Interviewer: The target is the regulatory protein AsnC from Escherichia coli O6:H1: MENYLIDNLDRGILEALMGNARTAYAELAKQFGVSPGTIHVRVEKMKQAGIITGARIDVSPKQLGYDVGCFIGIILKSAKDYPSALAKLESLDEVTEAYYTTGHYSIFIKVMCRSIDALQHVLINKIQTIDEIQSTETLIVLQNPIMRTIKP

The starting design is a 90-residue minibinder: ELTLNLVPLNQKEEVEGYEYVEFTDPDDEEGTTYYLFYNPDDDTWMVSIEEADGSTYTYYSDDDEDDYDYYRLRSIVRQLKRAGEEFLAQ

In silico complex, binder last:
Amino acid sequence: MENYLIDNLDRGILEALMGNARTAYAELAKQFGVSPGTIHVRVEKMKQAGIITGARIDVSPKQLGYDVGCFIGIILKSAKDYPSALAKLESLDEVTEAYYTTGHYSIFIKVMCRSIDALQHVLINKIQTIDEIQSTETLIVLQNPIMRTIKP
Amino acid sequence: ELTLNLVPLNQKEEVEGYEYVEFTDPDDEEGTTYYLFYNPDDDTWMVSIEEADGSTYTYYSDDDEDDYDYYRLRSIVRQLKRAGEEFLAQ
């Protein structure tokens, strides 16, 4: 990965595209007082550097009927089990995020389900059946009041 | 093969180390803009196609030709290279 140092123009471009990935580069050129060619080159430099990784639409899981979100802290039987445990967790569609952490837990995951009954099924039949796992702690999400990304 | 009527929108200029030209096709009702960037330091080029809806496609001189499986895109890139070489040679 290249060590590209972004400047204030790059930050402005990123902020605009993070707010609307379909913003025309010609419009960004007008906004920032540069040629359209400059915007094109800067975006491509940021893509090549791995700063821009893609574009996606935002989706509300709740509006799709995913009414239950939780975090699960996982303690592994052995630290050597991390790659095999991760591979098994990756196979589960209900797992939307996974983190290899320091501290009390080995892996910290986020799970999205349609109901408490669905969560129980995932826990008992899909997660707790993983041989590498010593124990789990489930933290039901009651509210998600702050959801934003970093400033570039 | 789709034939574009590429008309330059700018004088030859330099941006970010590239020699750069914009083209449009006045016969195109959709308003697509075509960009050619030439790097004289390593003799490479980059082509960018920006459609009216903001969709942007970028191609490089070192891209594998098999990545241009769409006949339309391959033709557009080839025509843009020819127009750019002619304009930049001035």

Where do they meet?

Designer: The binder lays a sheet against the target's helical stretch from P36 to K45, and also reaches the target's Y25. Binder F37 sits over target G37, H40 and V41, while binder E16 reaches from a loop to target R42 and K45. All structures here are modeled, and the effects on binding are estimates that no experiment has tested.

Interviewer: Each round is compared with the reference, the best design so far. What do the binder mutations R72Y, L80I and E85L do to the starting design?

Designer: Predicted binding is about the same, so they are not kept. Loop position 72 and helix positions 80 and 85 make no lasting contact with the target before or after. Elsewhere, gains and losses may offset each other: binder S55 gains a hydrogen bond to target R22, for example, while binder T58 lets go of target E44.

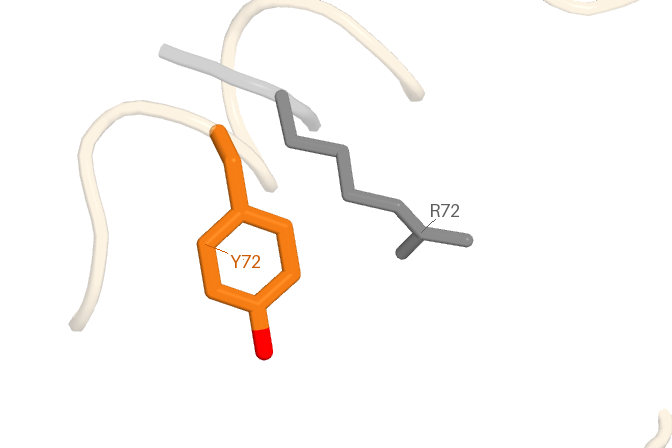
Binder R72Y, with the old side chain in gray and the new one in orange; target residues, blue in close-ups, are too distant to appear here. These views use one predicted model apiece and draw its polar contacts as dashes; a bond that most other predictions lack is treated as absent in the text.

Interviewer: What about Y35L, E50Y and T58H, all in the sheet?

Designer: This variant is expected to be a weaker binder. In the reference, binder Y35 rests on target P36 and H40, E50 hydrogen-bonds to the backbone of target Y25, and T58 bonds to target E44. The variant cannot be placed reliably on the target. Rings at 50 and 58 might crowd the interface, but no single mutation can be blamed.

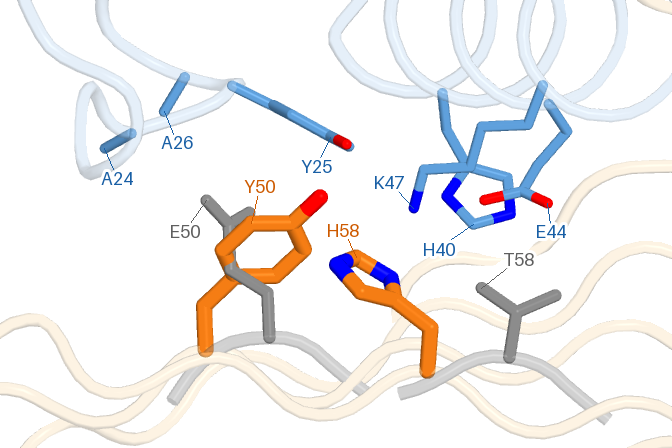
Binder E50Y and T58H, with target residues including Y25, H40 and E44.

Interviewer: And E16F, in the loop?

Designer: Predicted binding is weaker. The binder's glutamate lies against target T38, V41 and R42 and forms salt bridges with R42 and K45. With phenylalanine, no dependable complex emerges. A neutral ring cannot pair with those positive charges, which likely explains the loss.

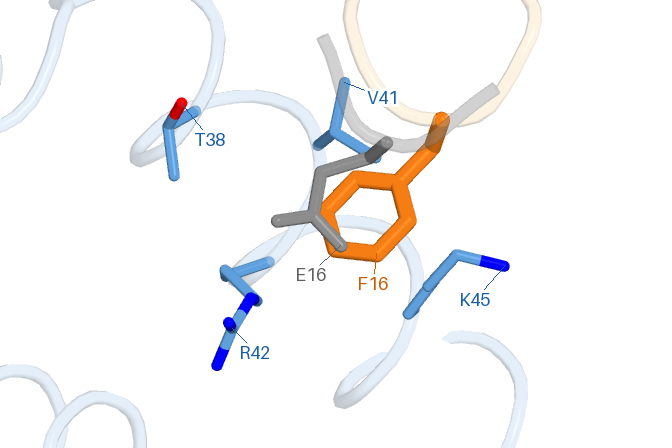
Binder E16F beside target T38, V41, R42 and K45.

Interviewer: How does T32I fare?

Designer: It leaves predicted binding essentially unchanged. This binder loop position has no stable contact with the target as either threonine or isoleucine, so the added hydrophobic surface has no evident partner. The starting design remains the reference.

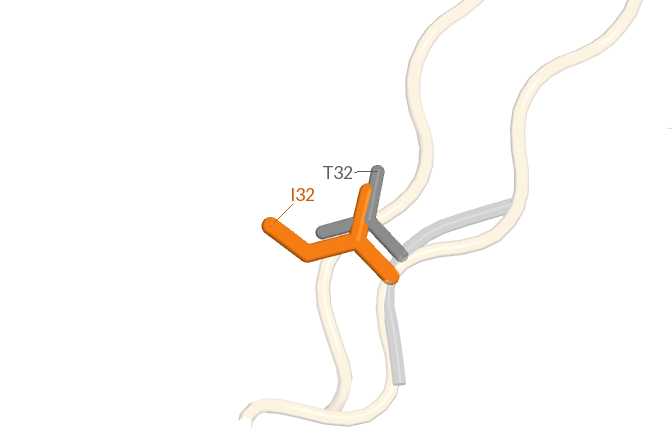
Binder T32I, with no target residue near enough to draw.

Interviewer: What happens with Y20T, on the second strand?

Designer: The result is expected to be a weaker binder. Binder Y20 covers target G37 and hydrogen-bonds to its backbone, whereas the threonine variant has no well-defined placement. Glycine leaves the helix backbone exposed, and threonine is probably too short to reach it despite also carrying a hydroxyl.

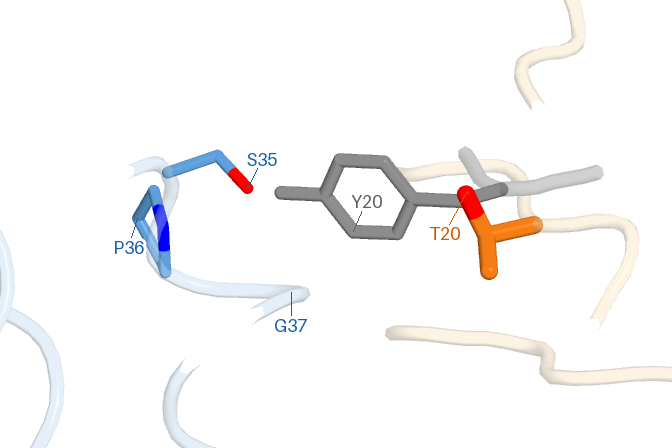
Binder Y20T near target S35, P36 and G37.

Interviewer: And E50N, on the fourth strand?

Designer: Predicted binding is weaker here too. Binder E50 hydrogen-bonds to the backbone of target Y25, and asparagine is shorter and uncharged, with different bonding preferences. It may suit this spot poorly, but the variant's position on the target is too uncertain to show why.

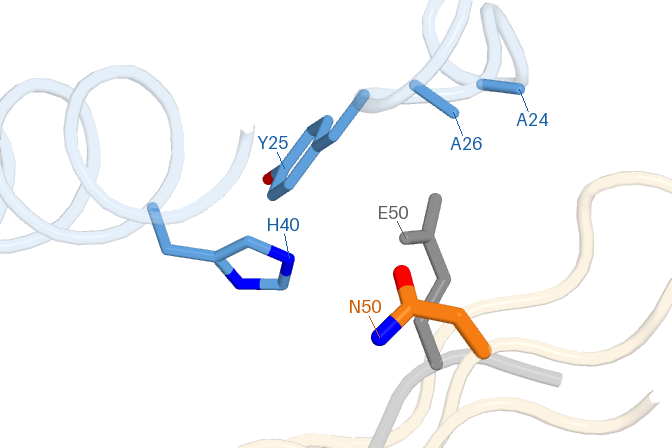
Binder E50N with target A24, Y25, A26 and H40.

Interviewer: The next round combines E13H, V15Q and F37Y. What comes of it?

Designer: It gives weaker predicted binding, with no trustworthy arrangement of the complex. On the reference's first strand, E13 grazes target S35 and V15 sits against target G37, while F37 on the third strand covers target G37, H40 and V41. Adding polar groups at binder positions 15 and 37 could disturb that close fit, though the mutations cannot be judged separately.

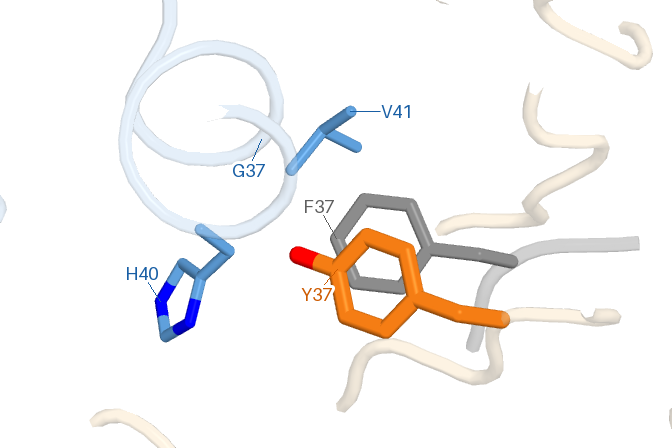
Binder F37Y with target G37, H40 and V41.

Interviewer: What does T24E do?

Designer: There is no appreciable change in predicted binding. It adds a negative charge to a binder loop, but neither side chain steadily engages the target. The reference is still the starting design.

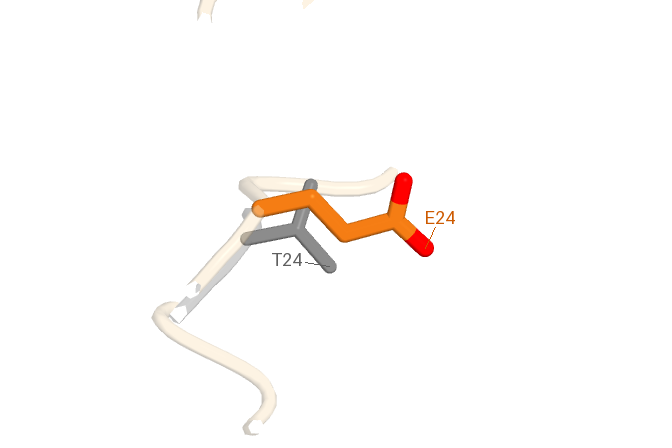
Binder T24E, with no target residue within drawing range.

Interviewer: And T56V, on the fifth strand?

Designer: Predicted binding is stronger, and this becomes the reference. Both side chains lean on target Y25. Valine keeps threonine's branched shape but replaces the hydroxyl with a methyl, which plausibly suits the aromatic ring better. Binder Y60 also settles against target E44.

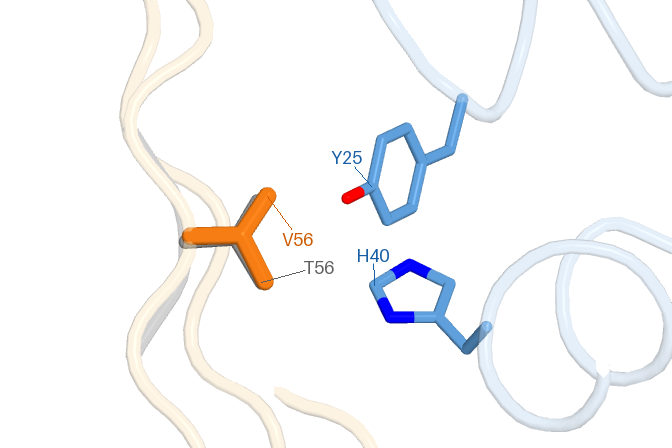
Binder T56V beside target Y25 and H40.

Interviewer: With V56 in place, what about E22L, on the second strand?

Designer: That design is expected to be a weaker binder, and it is dropped. Binder E22 only brushes target P36, and leucine makes no lasting contact. Binder Y20 loses its hydrogen bond to target G37, and Y60 shifts its packing from target E44 to Q48, while binder M46 gains contact with target V41. The cost may be indirect, but these changes do not establish a cause.

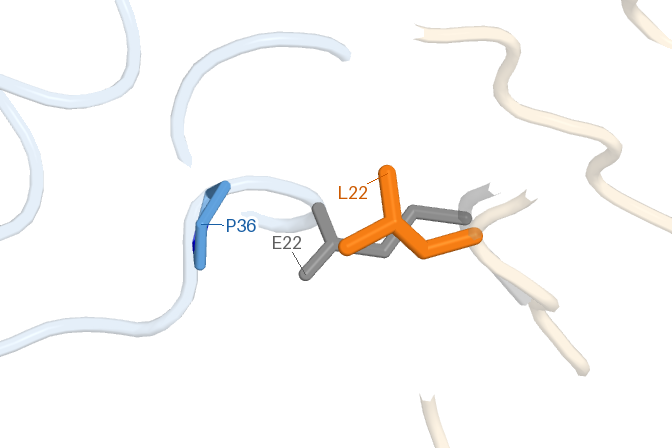
Binder E22L near target P36.

Interviewer: How does T58S, on the fifth strand, compare?

Designer: Predicted binding stays about level, so threonine remains. In the current reference, binder T58 touches target E44 without a hydrogen bond. Serine keeps that contact and bonds through its hydroxyl, and binder S55 bonds to target R22, but binder Y60 loses its packing against E44. Extra hydrogen bonds need not bring a net gain.

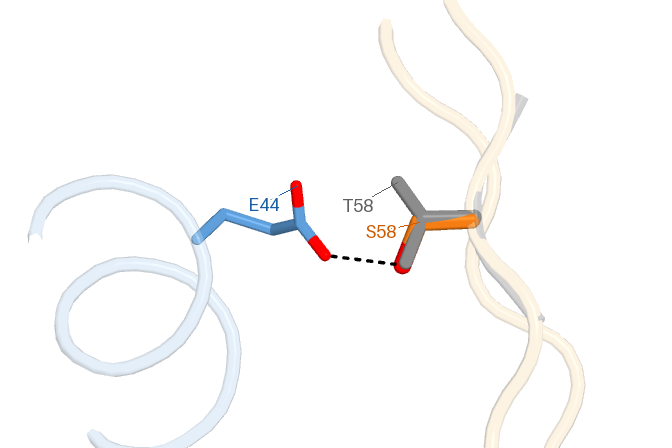
Binder T58S beside target E44.

Interviewer: What about T3E, D43G and L80I together?

Designer: Predicted binding is weaker, and the set is discarded. These binder positions, in a loop, the fourth strand and the helix respectively, have no persistent target contact. The interface even gains contacts with target V41 and R22, so contacts do not explain the result. Glycine might loosen the strand, but that is conjecture.

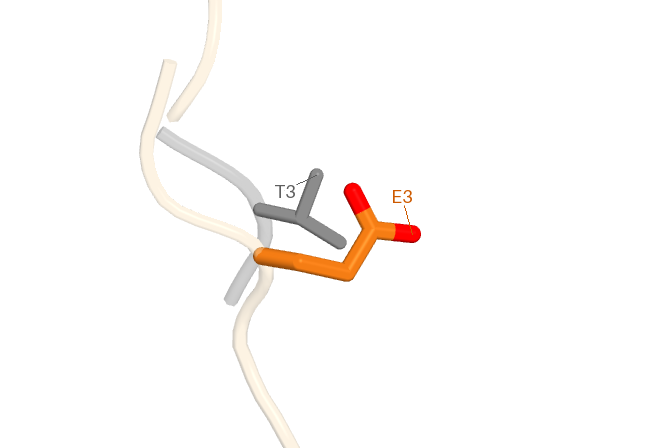
Binder T3E, with no target residue close enough to show.

Interviewer: And T44S, E50A and L73M?

Designer: This combination is expected to be a stronger binder, and all three join V56 in the reference. Binder positions 44, on the fourth strand, and 73, in the helix, have no steady contact either way. In the outgoing reference, E50 rests on target Y25 and hydrogen-bonds to its backbone and to target H40; alanine merely skims H40. Binder S55 gains a bond to target R22, while Y60 stops packing against target E44.

Burying a charged group costs energy, perhaps more than glutamate's bonds repay. Alanine would avoid that cost, whereas the earlier asparagine would still leave a polar group to satisfy. Alanine is not tried alone, however, so the credit belongs to the set.

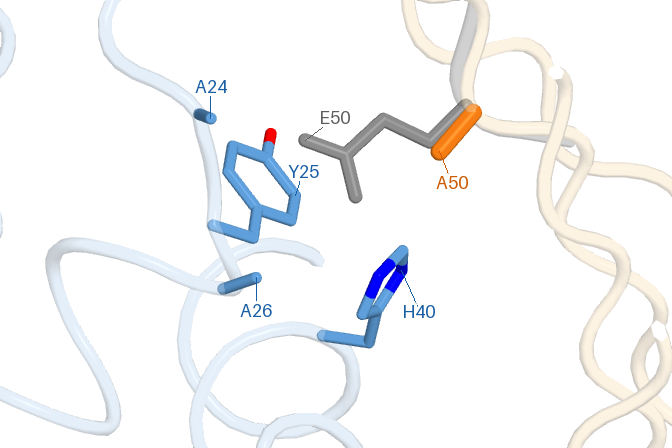
Binder E50A with target A24, Y25, A26 and H40.

Interviewer: What follows from A52E, S55Y and T58S?

Designer: Predicted binding is weaker, so the reference stands. Binder loop position 52 makes no stable contact either way. On the fifth strand, tyrosine at 55 trades serine's hydrogen bond to target R22 for a glancing touch, and serine at 58 loses hold of target E44. Binder Y20's bond to target G37 and S48's packing on target H40 also go, although Y60 regains packing on target E44. T58S alone was neutral, which suggests that its companions or the changed background matter.

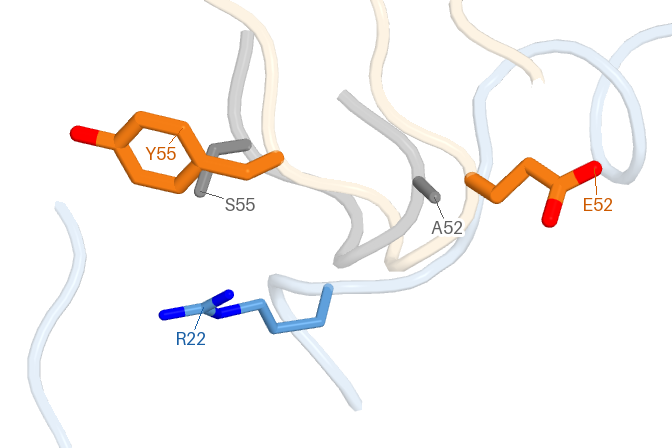
Binder S55Y and A52E, with target R22.

Interviewer: And Y35N, on the third strand?

Designer: Predicted binding is stronger, and the mutation is kept. Binder Y35 lies against target P36 and H40, while asparagine retains only H40. Elsewhere, binder E13 gains a hydrogen bond to target S35, V15 meets target T38, and Y60 bonds to target Q48, although Y20 loses its bond to target G37. A smaller, polar residue may let the sheet settle differently. Leucine here came with other mutations, so it says little about size alone.

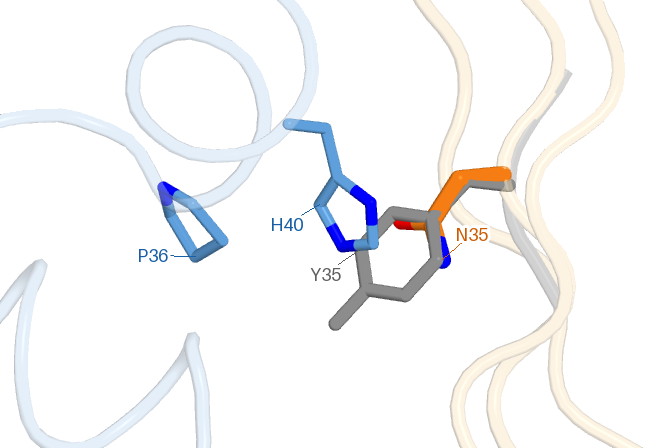
Binder Y35N beside target P36 and H40.

Interviewer: Which design is best overall?

Designer: The one carrying Y35N, T44S, E50A, T56V and L73M. Its predicted binding is far stronger than the starting design's, with moderate confidence in the modeled interface. Its sequence is: ELTLNLVPLNQKEEVEGYEYVEFTDPDDEEGTTYNLFYNPDDDSWMVSIAEADGSVYTYYSDDDEDDYDYYRMRSIVRQLKRAGEEFLAQ

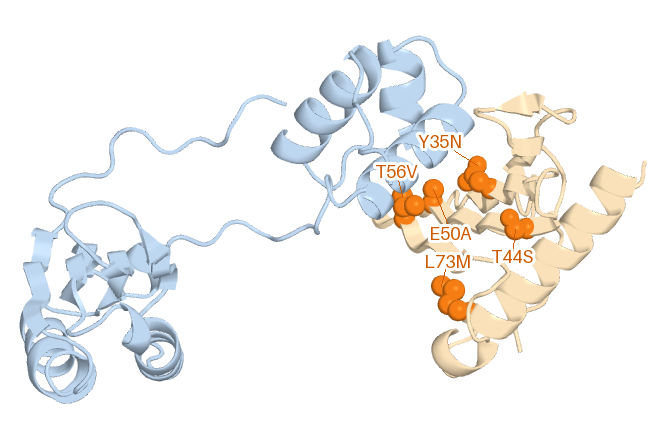
The whole final complex, with the target in pale blue, the binder in pale orange and side chains that differ from the start as orange spheres.

Interviewer: What does this target want from a binder?

Designer: The predictions favor an acidic residue at binder position 16, facing target R42 and K45, and a largely hydrophobic patch of V15, Y18, Y20 and F37 over target G37, H40 and V41. They prefer valine to threonine at 56, against target Y25, and asparagine to tyrosine at 35, beside target H40. Alanine at 50 is favored as part of a combination.

Hydrogen bonds complete the modeled interface: binder E13 to target S35, S48 to target H40, T58 to target E44, and Y60 to target E44 and Q48. The predictions argue against replacing binder E16 with a neutral ring, shortening Y20 to threonine, or placing asparagine at 50 or leucine at 22. Less certainly, since those mutations come in groups, they discourage bulky rings at 50, 55 and 58 and added polarity at 15 and 37.